Client: The target is an mRNA interferase, with this sequence: MCKRGDIYYVDFGEKAGSEQGGVRPALMVSNNKANKHSPVVTVIPLSARVWKKKYLPTHVQIPLKKSSGLNKPSMALAEQVETLDKTRLGERIGEVLDDMVMEQITVALQIQIGAYAEYN

The starting binder is this nanobody: QVQLVESGGGLVQPGGSLRLSCAASRSISGVFIVGWYRQAPGKERESVASHYSIGKTLYADSVKGRFTISRDNAKNTVYLQMNSLKPEDTAVYYCTTGNLYADEQSWGQGTQVTVSS

Computed backbone of the complex, before any changes:
């Protein structure tokens, strides 16, 4: 069963502009009741471009020591959150192991979806 | 464009306390995120504390209950109060602010904290 916090390879295919395309790690962010019962899941693509001077409040750093299965430190791009059919999930490669990182992901998603009026 | 200067580091015995300060060269009143990160020799930089402009505050599990982040917008200063320090807290501590609308991201030079007998 796929779980929130799992990291899978996903083929995002061809994307426009600043969207993250191709085969890359993605972080599972859908809740576990949905992950158990729904044919779809919600993921965030990961980028190896970390610790840049320019980034969004929706970007969250994932150190290697705070995860398993990643080859490089990674940054989650919560503004590029996407719903996928479960059949599009590739190999499970690991998981986020740190509660602060997952809490930062949660806040980043809330910012992206407009949950805070000062960001609308 | 925003310059950050960390201070308040030093050598301290286990169980001791330090207060780190991060002075900003410009107003931080509108900044989305202020935070403290640390990096020990041979280790990755890791988030220690984050304070969001919406009032939410997050801490790494390893420091929760011992460290407190705060900001004083009138003084353009971010603080990290570190209590009950442990040898594993030894690192260079960096302050950061996250302001995306002016292409401004800022990291200070860092301040060394060493916890040793």
């Amino acid at each position: 069963m796929c779980k929130r916090g799992d990291i899978y390879y996903v083929d995002f295919g061809e994307k426009a502009g600043s969207e993250q395309g191709g085969v890359r790690p993605a972080l599972m962010v859908s809740n576990n009741k949905a992950n158990k019962h729904s044919p779809v899941v919600t993921v965030i693509p990961l980028s190896a471009r970390v610790w840049k001077k320019k980034y969004l409040p929706t970007h969250v750093q994932i150190p290697l020591k705070k995860s398993s299965g990643l080859n490089k430190p990674s940054m989650a791009l919560a503004e590029q959150v996407e719903t996928l059919d479960k059949t599009r999930l590739g190999e499970r490669i690991g998981e986020v192991l740190d509660d602060m990182v997952m809490e930062q992901i949660t806040v980043a998603l809330q910012i992206q979806i407009g949950a805070y009026a000062e960001y609308n | 464009q925003v310059q950050l200067v960390e201070s308040g580091g030093g050598l301290v015995q286990p169980g001791g306390s330090l207060r780190l300060s991060c002075a900003a060269s410009r107003s931080i009143s509108g900044v989305f995120i202020v935070g403290w990160y640390r990096q020990a020799p041979g280790k990755e930089r890791e988030s220690v504390a984050s304070h969001y402009s919406i009032g939410k505050t997050l801490y790494a599990d390893s420091v929760k209950g011992r460290f407190t982040i705060s900001r004083d917008n009138a003084k353009n200063t971010v603080y990290l109060q570190m209590n009950s320090l442990k040898p594993e807290d030894t690192a260079v501590y960096y302050c950061t602010t996250g302001n995306l609308y002016a292409d401004e991201q800022s990291w200070g030079q860092g301040t060394q904290v060493t916890v040793s007998s």

How does it sit on the target?

Consultant: All the structures and binding changes here are computed, and none is confirmed by measurement. Numbering runs sequentially along each chain, without an antibody scheme. The binder's CDR2 lies against target helix residues Met100, Glu103, Gln104 and Val107 and reaches Tyr116, Glu118 and Tyr119. CDR1 rests on the target's Pro57 and Tyr119, while CDR3 meets its Lys54, Tyr55 and Pro57. The framework packs against target Trp51 and makes polar contacts with the Leu64 to Lys66 stretch and Gln104.

Client: Take that as the parent, and assume N99S is introduced in CDR3. Is binding predicted to drop?

Consultant: No, it's predicted to stay level. The binder's Asn99 has no steady contact, and serine only grazes target Pro57, so little seems at stake in this polar swap. The parent stays.

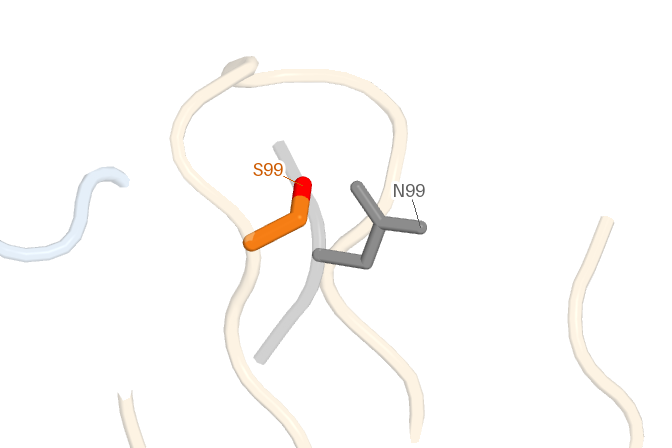
N99S, with no target residue near enough to draw; close-ups show the old side chain in gray, the new in orange and target residues in blue. These views use one predicted model apiece and draw its polar contacts as dashes; a bond that most other predictions lack is treated as absent in the text.

Client: Does I33P, in CDR1, weaken the interaction?

Consultant: Yes, the predicted interaction is much weaker. The binder's Ile33 packs against target Pro57, whereas the proline variant has no reliable placement. Proline restricts the backbone and removes its amide hydrogen, which may distort this stretch.

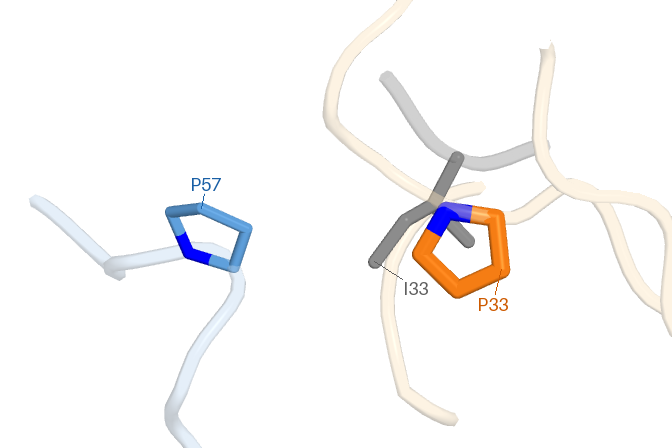
I33P beside target Pro57.

Client: Is the CDR2 pair L58F and Y59M harmful or helpful?

Consultant: Very harmful, the predictions suggest. The binder's Leu58 nestles against target Met100, Glu103 and Gln104, while its Tyr59 just brushes Met100. No convincing complex emerges with both changed. A rigid ring may fit poorly where leucine sat, but this variant can't separate the mutations.

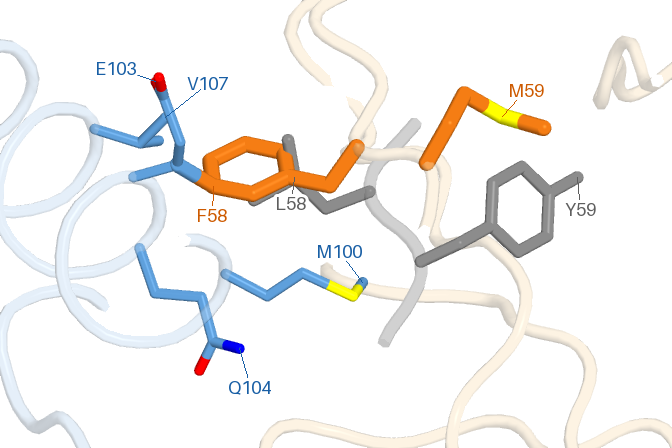
L58F and Y59M with target Met100, Glu103, Gln104 and Val107.

Client: How's binding affected by L58M alone?

Consultant: Negatively, and by a wide predicted margin. Methionine is also hydrophobic, but it's longer, unbranched and more flexible, and the binder's position becomes uncertain. The helix surface around target Met100 seems to need leucine's shape as well as its greasiness.

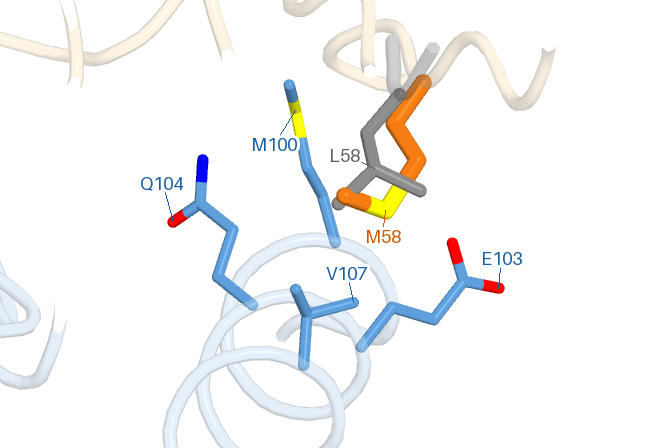
L58M with target Met100, Glu103, Gln104 and Val107.

Client: Does the L58Y variant still hold onto the target as well as before?

Consultant: No, it's predicted to hold on far less well, again without a trustworthy pose. Tyrosine brings a broad ring and a hydroxyl to a spot that apparently favors a compact, branched side chain. The binder keeps Leu58.

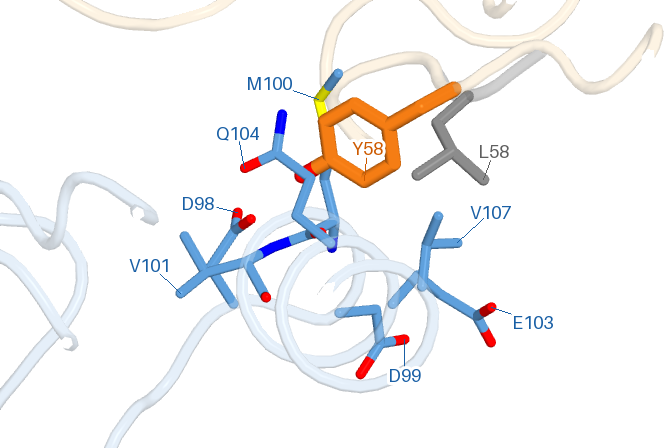
L58Y laid onto the parent's pose, with target residues including Met100, Glu103, Gln104 and Val107.

Client: Judge the variant with I54T in CDR2 and Q105E in CDR3: does binding drop?

Consultant: Yes, it's predicted to drop. In the parent, Ile54 packs against target Tyr116 and Glu118, and Gln105 against target Lys54 and Tyr55. The variant can't be placed with confidence. Threonine makes one contact more polar and glutamate adds a charge to the other, so either could be responsible.

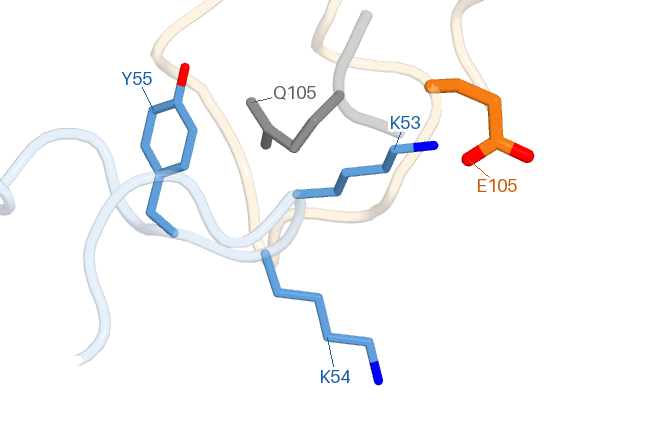
Q105E near target Lys53, Lys54 and Tyr55.

Client: Assume S50M is introduced in CDR2. Is binding predicted to drop?

Consultant: No, it's predicted to stay about the same. The binder's Ser50 hydrogen-bonds to target Gln104, while methionine packs against target Met100 instead. That looks like an even trade of a polar contact for a hydrophobic one, and the parent keeps serine.

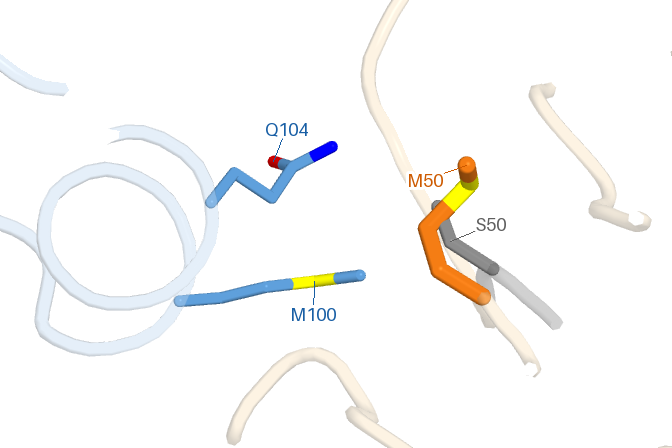
S50M with target Met100 and Gln104.

Client: Do I54K and Y59L together weaken the interaction?

Consultant: Yes, greatly, according to the prediction, which finds no dependable pose. Lysine might seem a good partner for target Glu118, but it replaces Ile54's branched hydrophobic surface against target Tyr116. The binder also gives up Tyr59, which skims target Met100, so the blame can't be assigned.

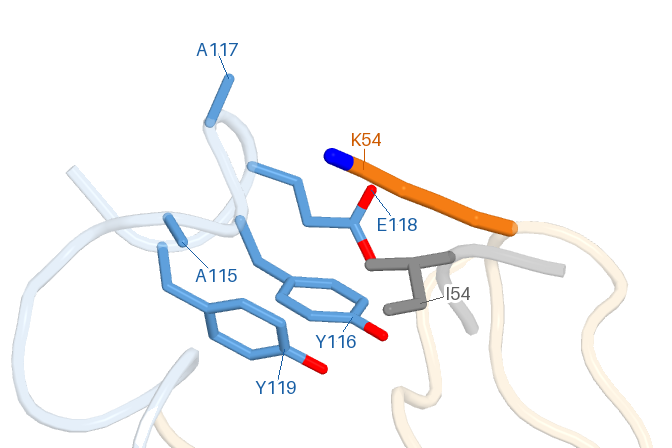
I54K beside the target stretch from Ala115 to Tyr119.

Client: Is D103E, in CDR3, harmful or helpful?

Consultant: Helpful, by the prediction. The binder's Asp103 packs against target Lys54 and forms a salt bridge with it. Glutamate keeps the charge on a longer side chain, yet hardly reaches that lysine, and binder Leu100 loses its packing on target Pro57. The contacts don't explain the gain. This variant becomes the parent.

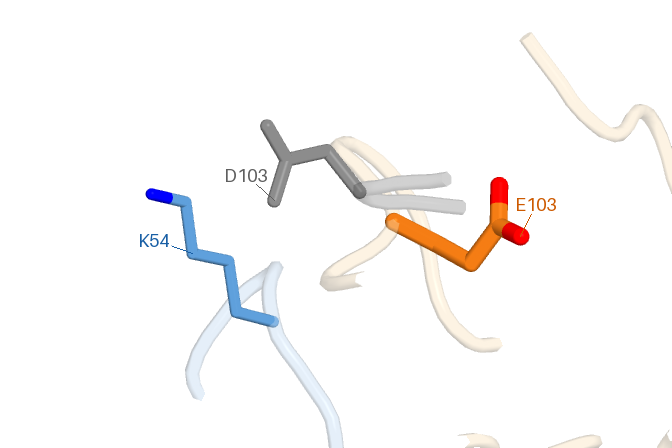
D103E beside target Lys54.

Client: How's binding affected by F32V in CDR1?

Consultant: Positively, in the model. The binder's Phe32 packs against target Pro57 and Tyr119, with a backbone hydrogen bond to the latter. Valine loses that bond but keeps both packing partners, so a smaller hydrophobic group may simply fit between them more easily. F32V is carried forward.

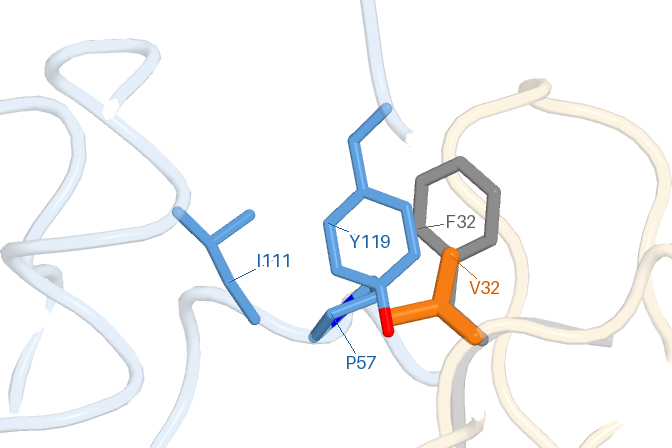
F32V with target Pro57, Ile111 and Tyr119.

Client: Does the I54Y variant still hold on as well as before?

Consultant: No, its predicted hold is far weaker. In this parent, Ile54 packs against target Tyr116, Glu118 and Tyr119 and makes a backbone hydrogen bond to Tyr119. Tyrosine trades all that for a hydrogen bond to target Glu103. Binder Val32 also leaves target Pro57, and binder Ser50 loses target Gln104, suggesting that the large ring shifts the binder.

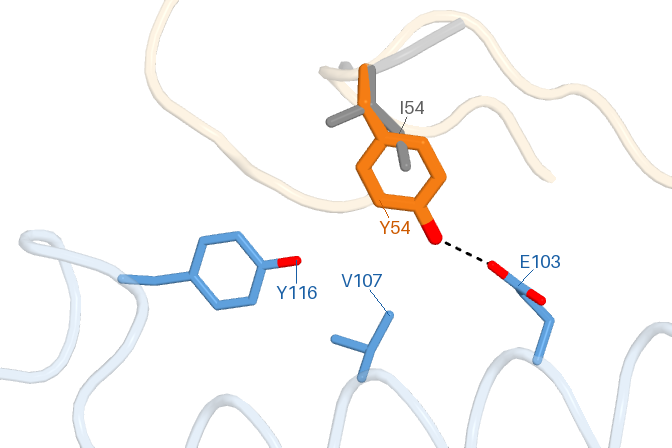
I54Y with target Glu103, Val107 and Tyr116, the parent laid onto the variant's pose.

Client: Judge the I54V variant: does binding drop?

Consultant: No, it's predicted to climb. Valine is one carbon shorter and still packs against target Tyr116, Glu118 and Tyr119, though the backbone hydrogen bond is absent. Keeping the branched, nonpolar character with less bulk plausibly eases the fit. This is the new parent.

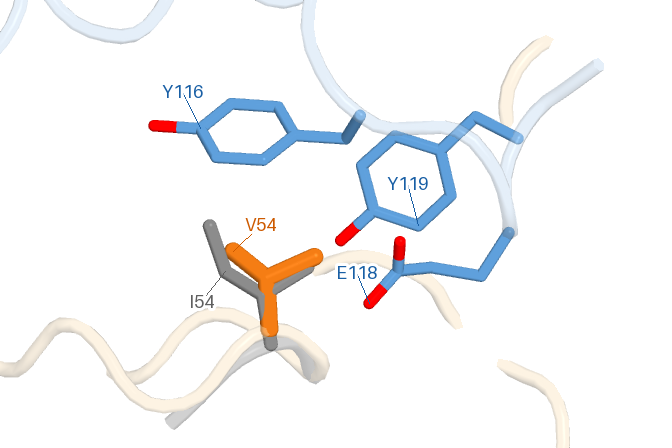
I54V with target Tyr116, Glu118 and Tyr119.

Client: Assume S53M is introduced next door. Is binding predicted to drop?

Consultant: Yes, it's predicted to drop sharply. The binder's Ser53 hydrogen-bonds to target Tyr119. Methionine packs against Glu118 and Tyr119 but has no hydroxyl to offer. Here, unlike at binder position 50, packing apparently can't replace a small polar contact.

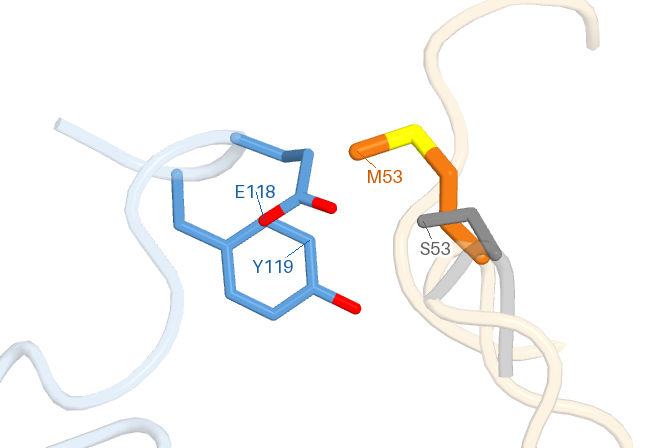
S53M with target Glu118 and Tyr119.

Client: Does Y52F, also in CDR2, weaken the interaction?

Consultant: Yes, the modelled interaction weakens severely, leaving no credible pose. The binder's Tyr52 packs against target Val107 and Ile111, which phenylalanine ought to manage too. Only the hydroxyl is removed, so it seems to matter, although the contacts don't show why.

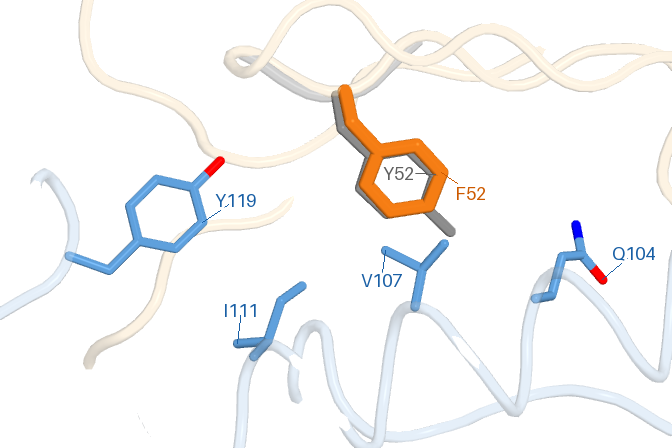
Y52F with target Gln104, Val107, Ile111 and Tyr119.

Client: Is V32F, restoring the original residue, harmful or helpful?

Consultant: Very harmful, in the prediction. Phenylalanine keeps valine's contacts with target Pro57 and Tyr119 and adds Ile111. Touching more of the target doesn't guarantee a better fit, and the ring may crowd the site. Both directions of this swap favor valine.

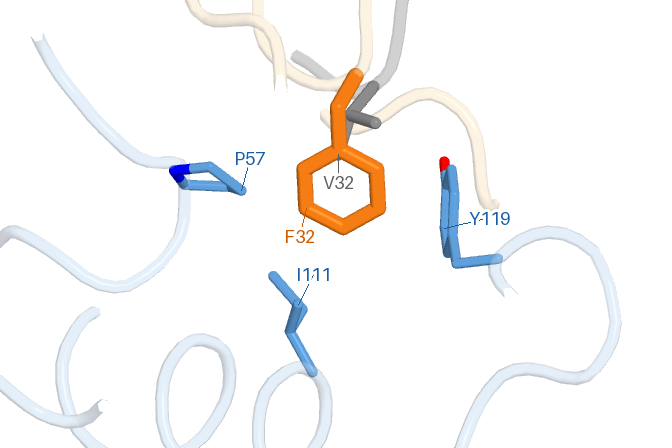
V32F with target Pro57, Ile111 and Tyr119.

Client: How's binding affected by V54F?

Consultant: Negatively, the model says. Phenylalanine retains target Tyr116 and Glu118 and reaches Val107 and Ile111, but lets go of Tyr119. Binder Glu46 gains a salt bridge with target Lys66, while binder Leu58 loses its packing against target Met100. As with tyrosine, the ring seems to push the binder out of its preferred seating.

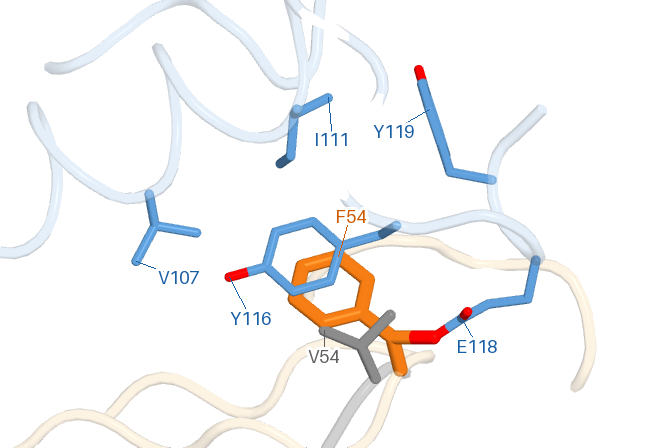
V54F with target Val107, Ile111, Tyr116, Glu118 and Tyr119.

Client: With N99P and E103L in CDR3, does the variant still hold on as well?

Consultant: No, it's predicted to hold on much less well, with no well-defined pose. The binder's Asn99 lightly touches target Tyr55, Leu56 and Pro57, and its Glu103 skims target Lys53, Lys54 and Tyr55. Proline could bend the loop unfavorably, and leucine removes a negative charge near two lysines. Either or both may matter.

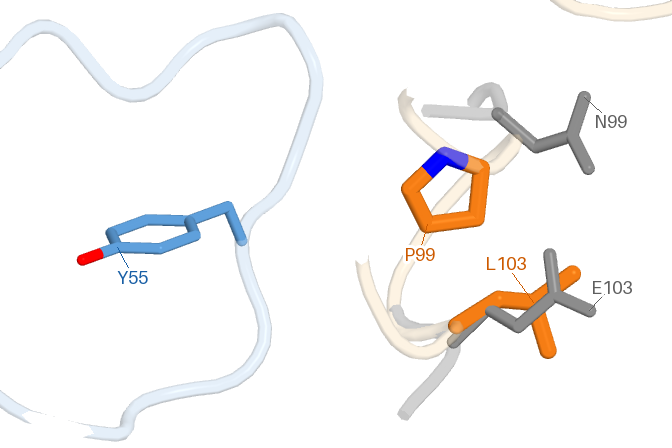
N99P and E103L with target Tyr55.

Client: Judge the variant with G30N in CDR1 and A102G in CDR3: does binding drop?

Consultant: No, predicted binding climbs. Binder position 30 has no steady contact before or after. The binder's Ala102 packs against target Leu56, whereas glycine only brushes Lys54 and Leu56. Elsewhere, binder Tyr37 gains a hydrogen bond to target Tyr55, Glu46 a salt bridge to target Lys66, and Ser53 a backbone hydrogen bond to target Tyr119. Altered loop flexibility may let the binder settle better, but neither mutation can take sole credit. Both enter the parent.

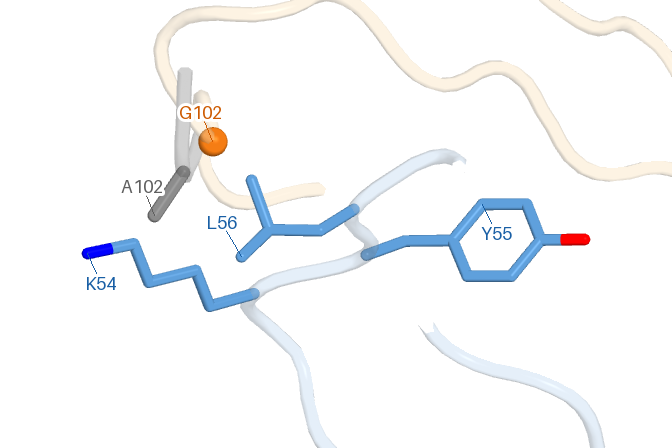
A102G with target Lys54, Tyr55 and Leu56.

Client: Assume G102D is introduced. Is binding predicted to drop?

Consultant: Yes, a steep drop is predicted. Aspartate makes no steady contact, despite glycine's closeness to target Lys54, and binder Glu104 loses its packing on that lysine. Binder Lys56 gains a salt bridge to target Glu103, and binder Leu100 and Gln105 pack against target Pro57 and Tyr55, respectively, without making up the loss. A larger, charged residue probably reshapes the loop unfavorably.

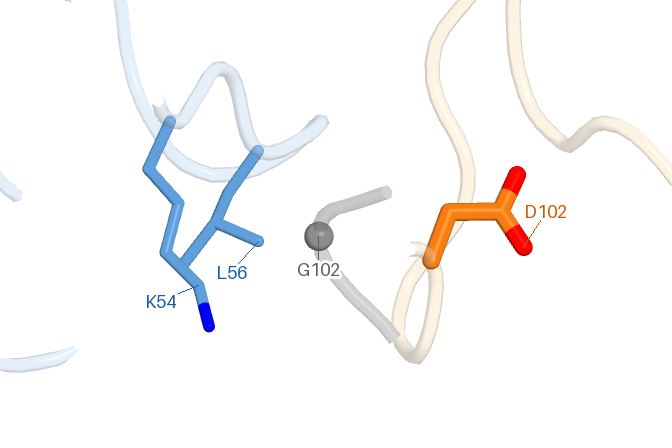
G102D with target Lys54 and Leu56.

Client: Which design is best overall?

Consultant: The one carrying G30N, F32V, I54V, A102G and D103E. It has a confidently modelled interface and is predicted to bind far better than the start. Its sequence is: QVQLVESGGGLVQPGGSLRLSCAASRSISNVVIVGWYRQAPGKERESVASHYSVGKTLYADSVKGRFTISRDNAKNTVYLQMNSLKPEDTAVYYCTTGNLYGEEQSWGQGTQVTVSS

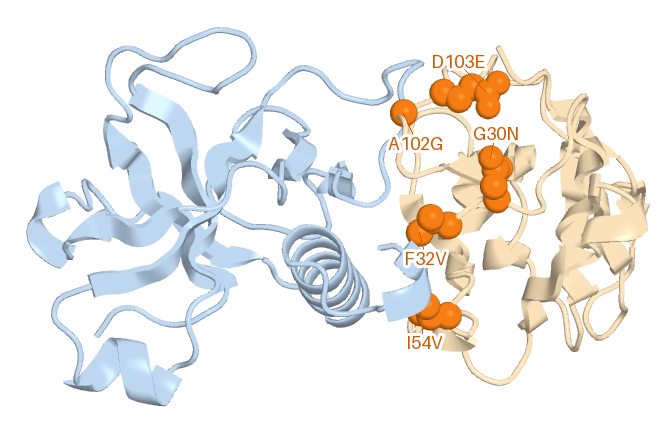
The final complex, with the target in pale blue, the binder in pale orange and side chains that differ from the start as orange spheres.

Client: So what does this target want from a binder?

Consultant: The predictions favor compact, branched hydrophobic side chains: Val32 against target Pro57 and Tyr119, Ile33 against Pro57, Val54 against Tyr116, Glu118 and Tyr119, and Leu58 against Met100, Glu103 and Gln104. They also favor two hydroxyl-bearing binder residues, Tyr52 on target Val107 and Ile111, and Ser53 hydrogen-bonded to target Tyr119.

In CDR3, beside the target's lysine-rich loop, glutamate is preferred to aspartate at 103, and the best design has glycine at 102, introduced together with Asn30. The framework contributes Tyr37, Arg45 and Trp107 around target Trp51, and Glu46 paired with target Lys65 and Lys66, though none of these binder residues is varied here.

Binder position 50 tolerates methionine, and 99 tolerates serine. The predictions argue against aromatic rings at 32, 54 and 58, methionine at 53 or 58, proline at 33, phenylalanine at 52 and aspartate at 102. Across these variants, they favor a side chain that fits its spot over a larger one that touches more of the target.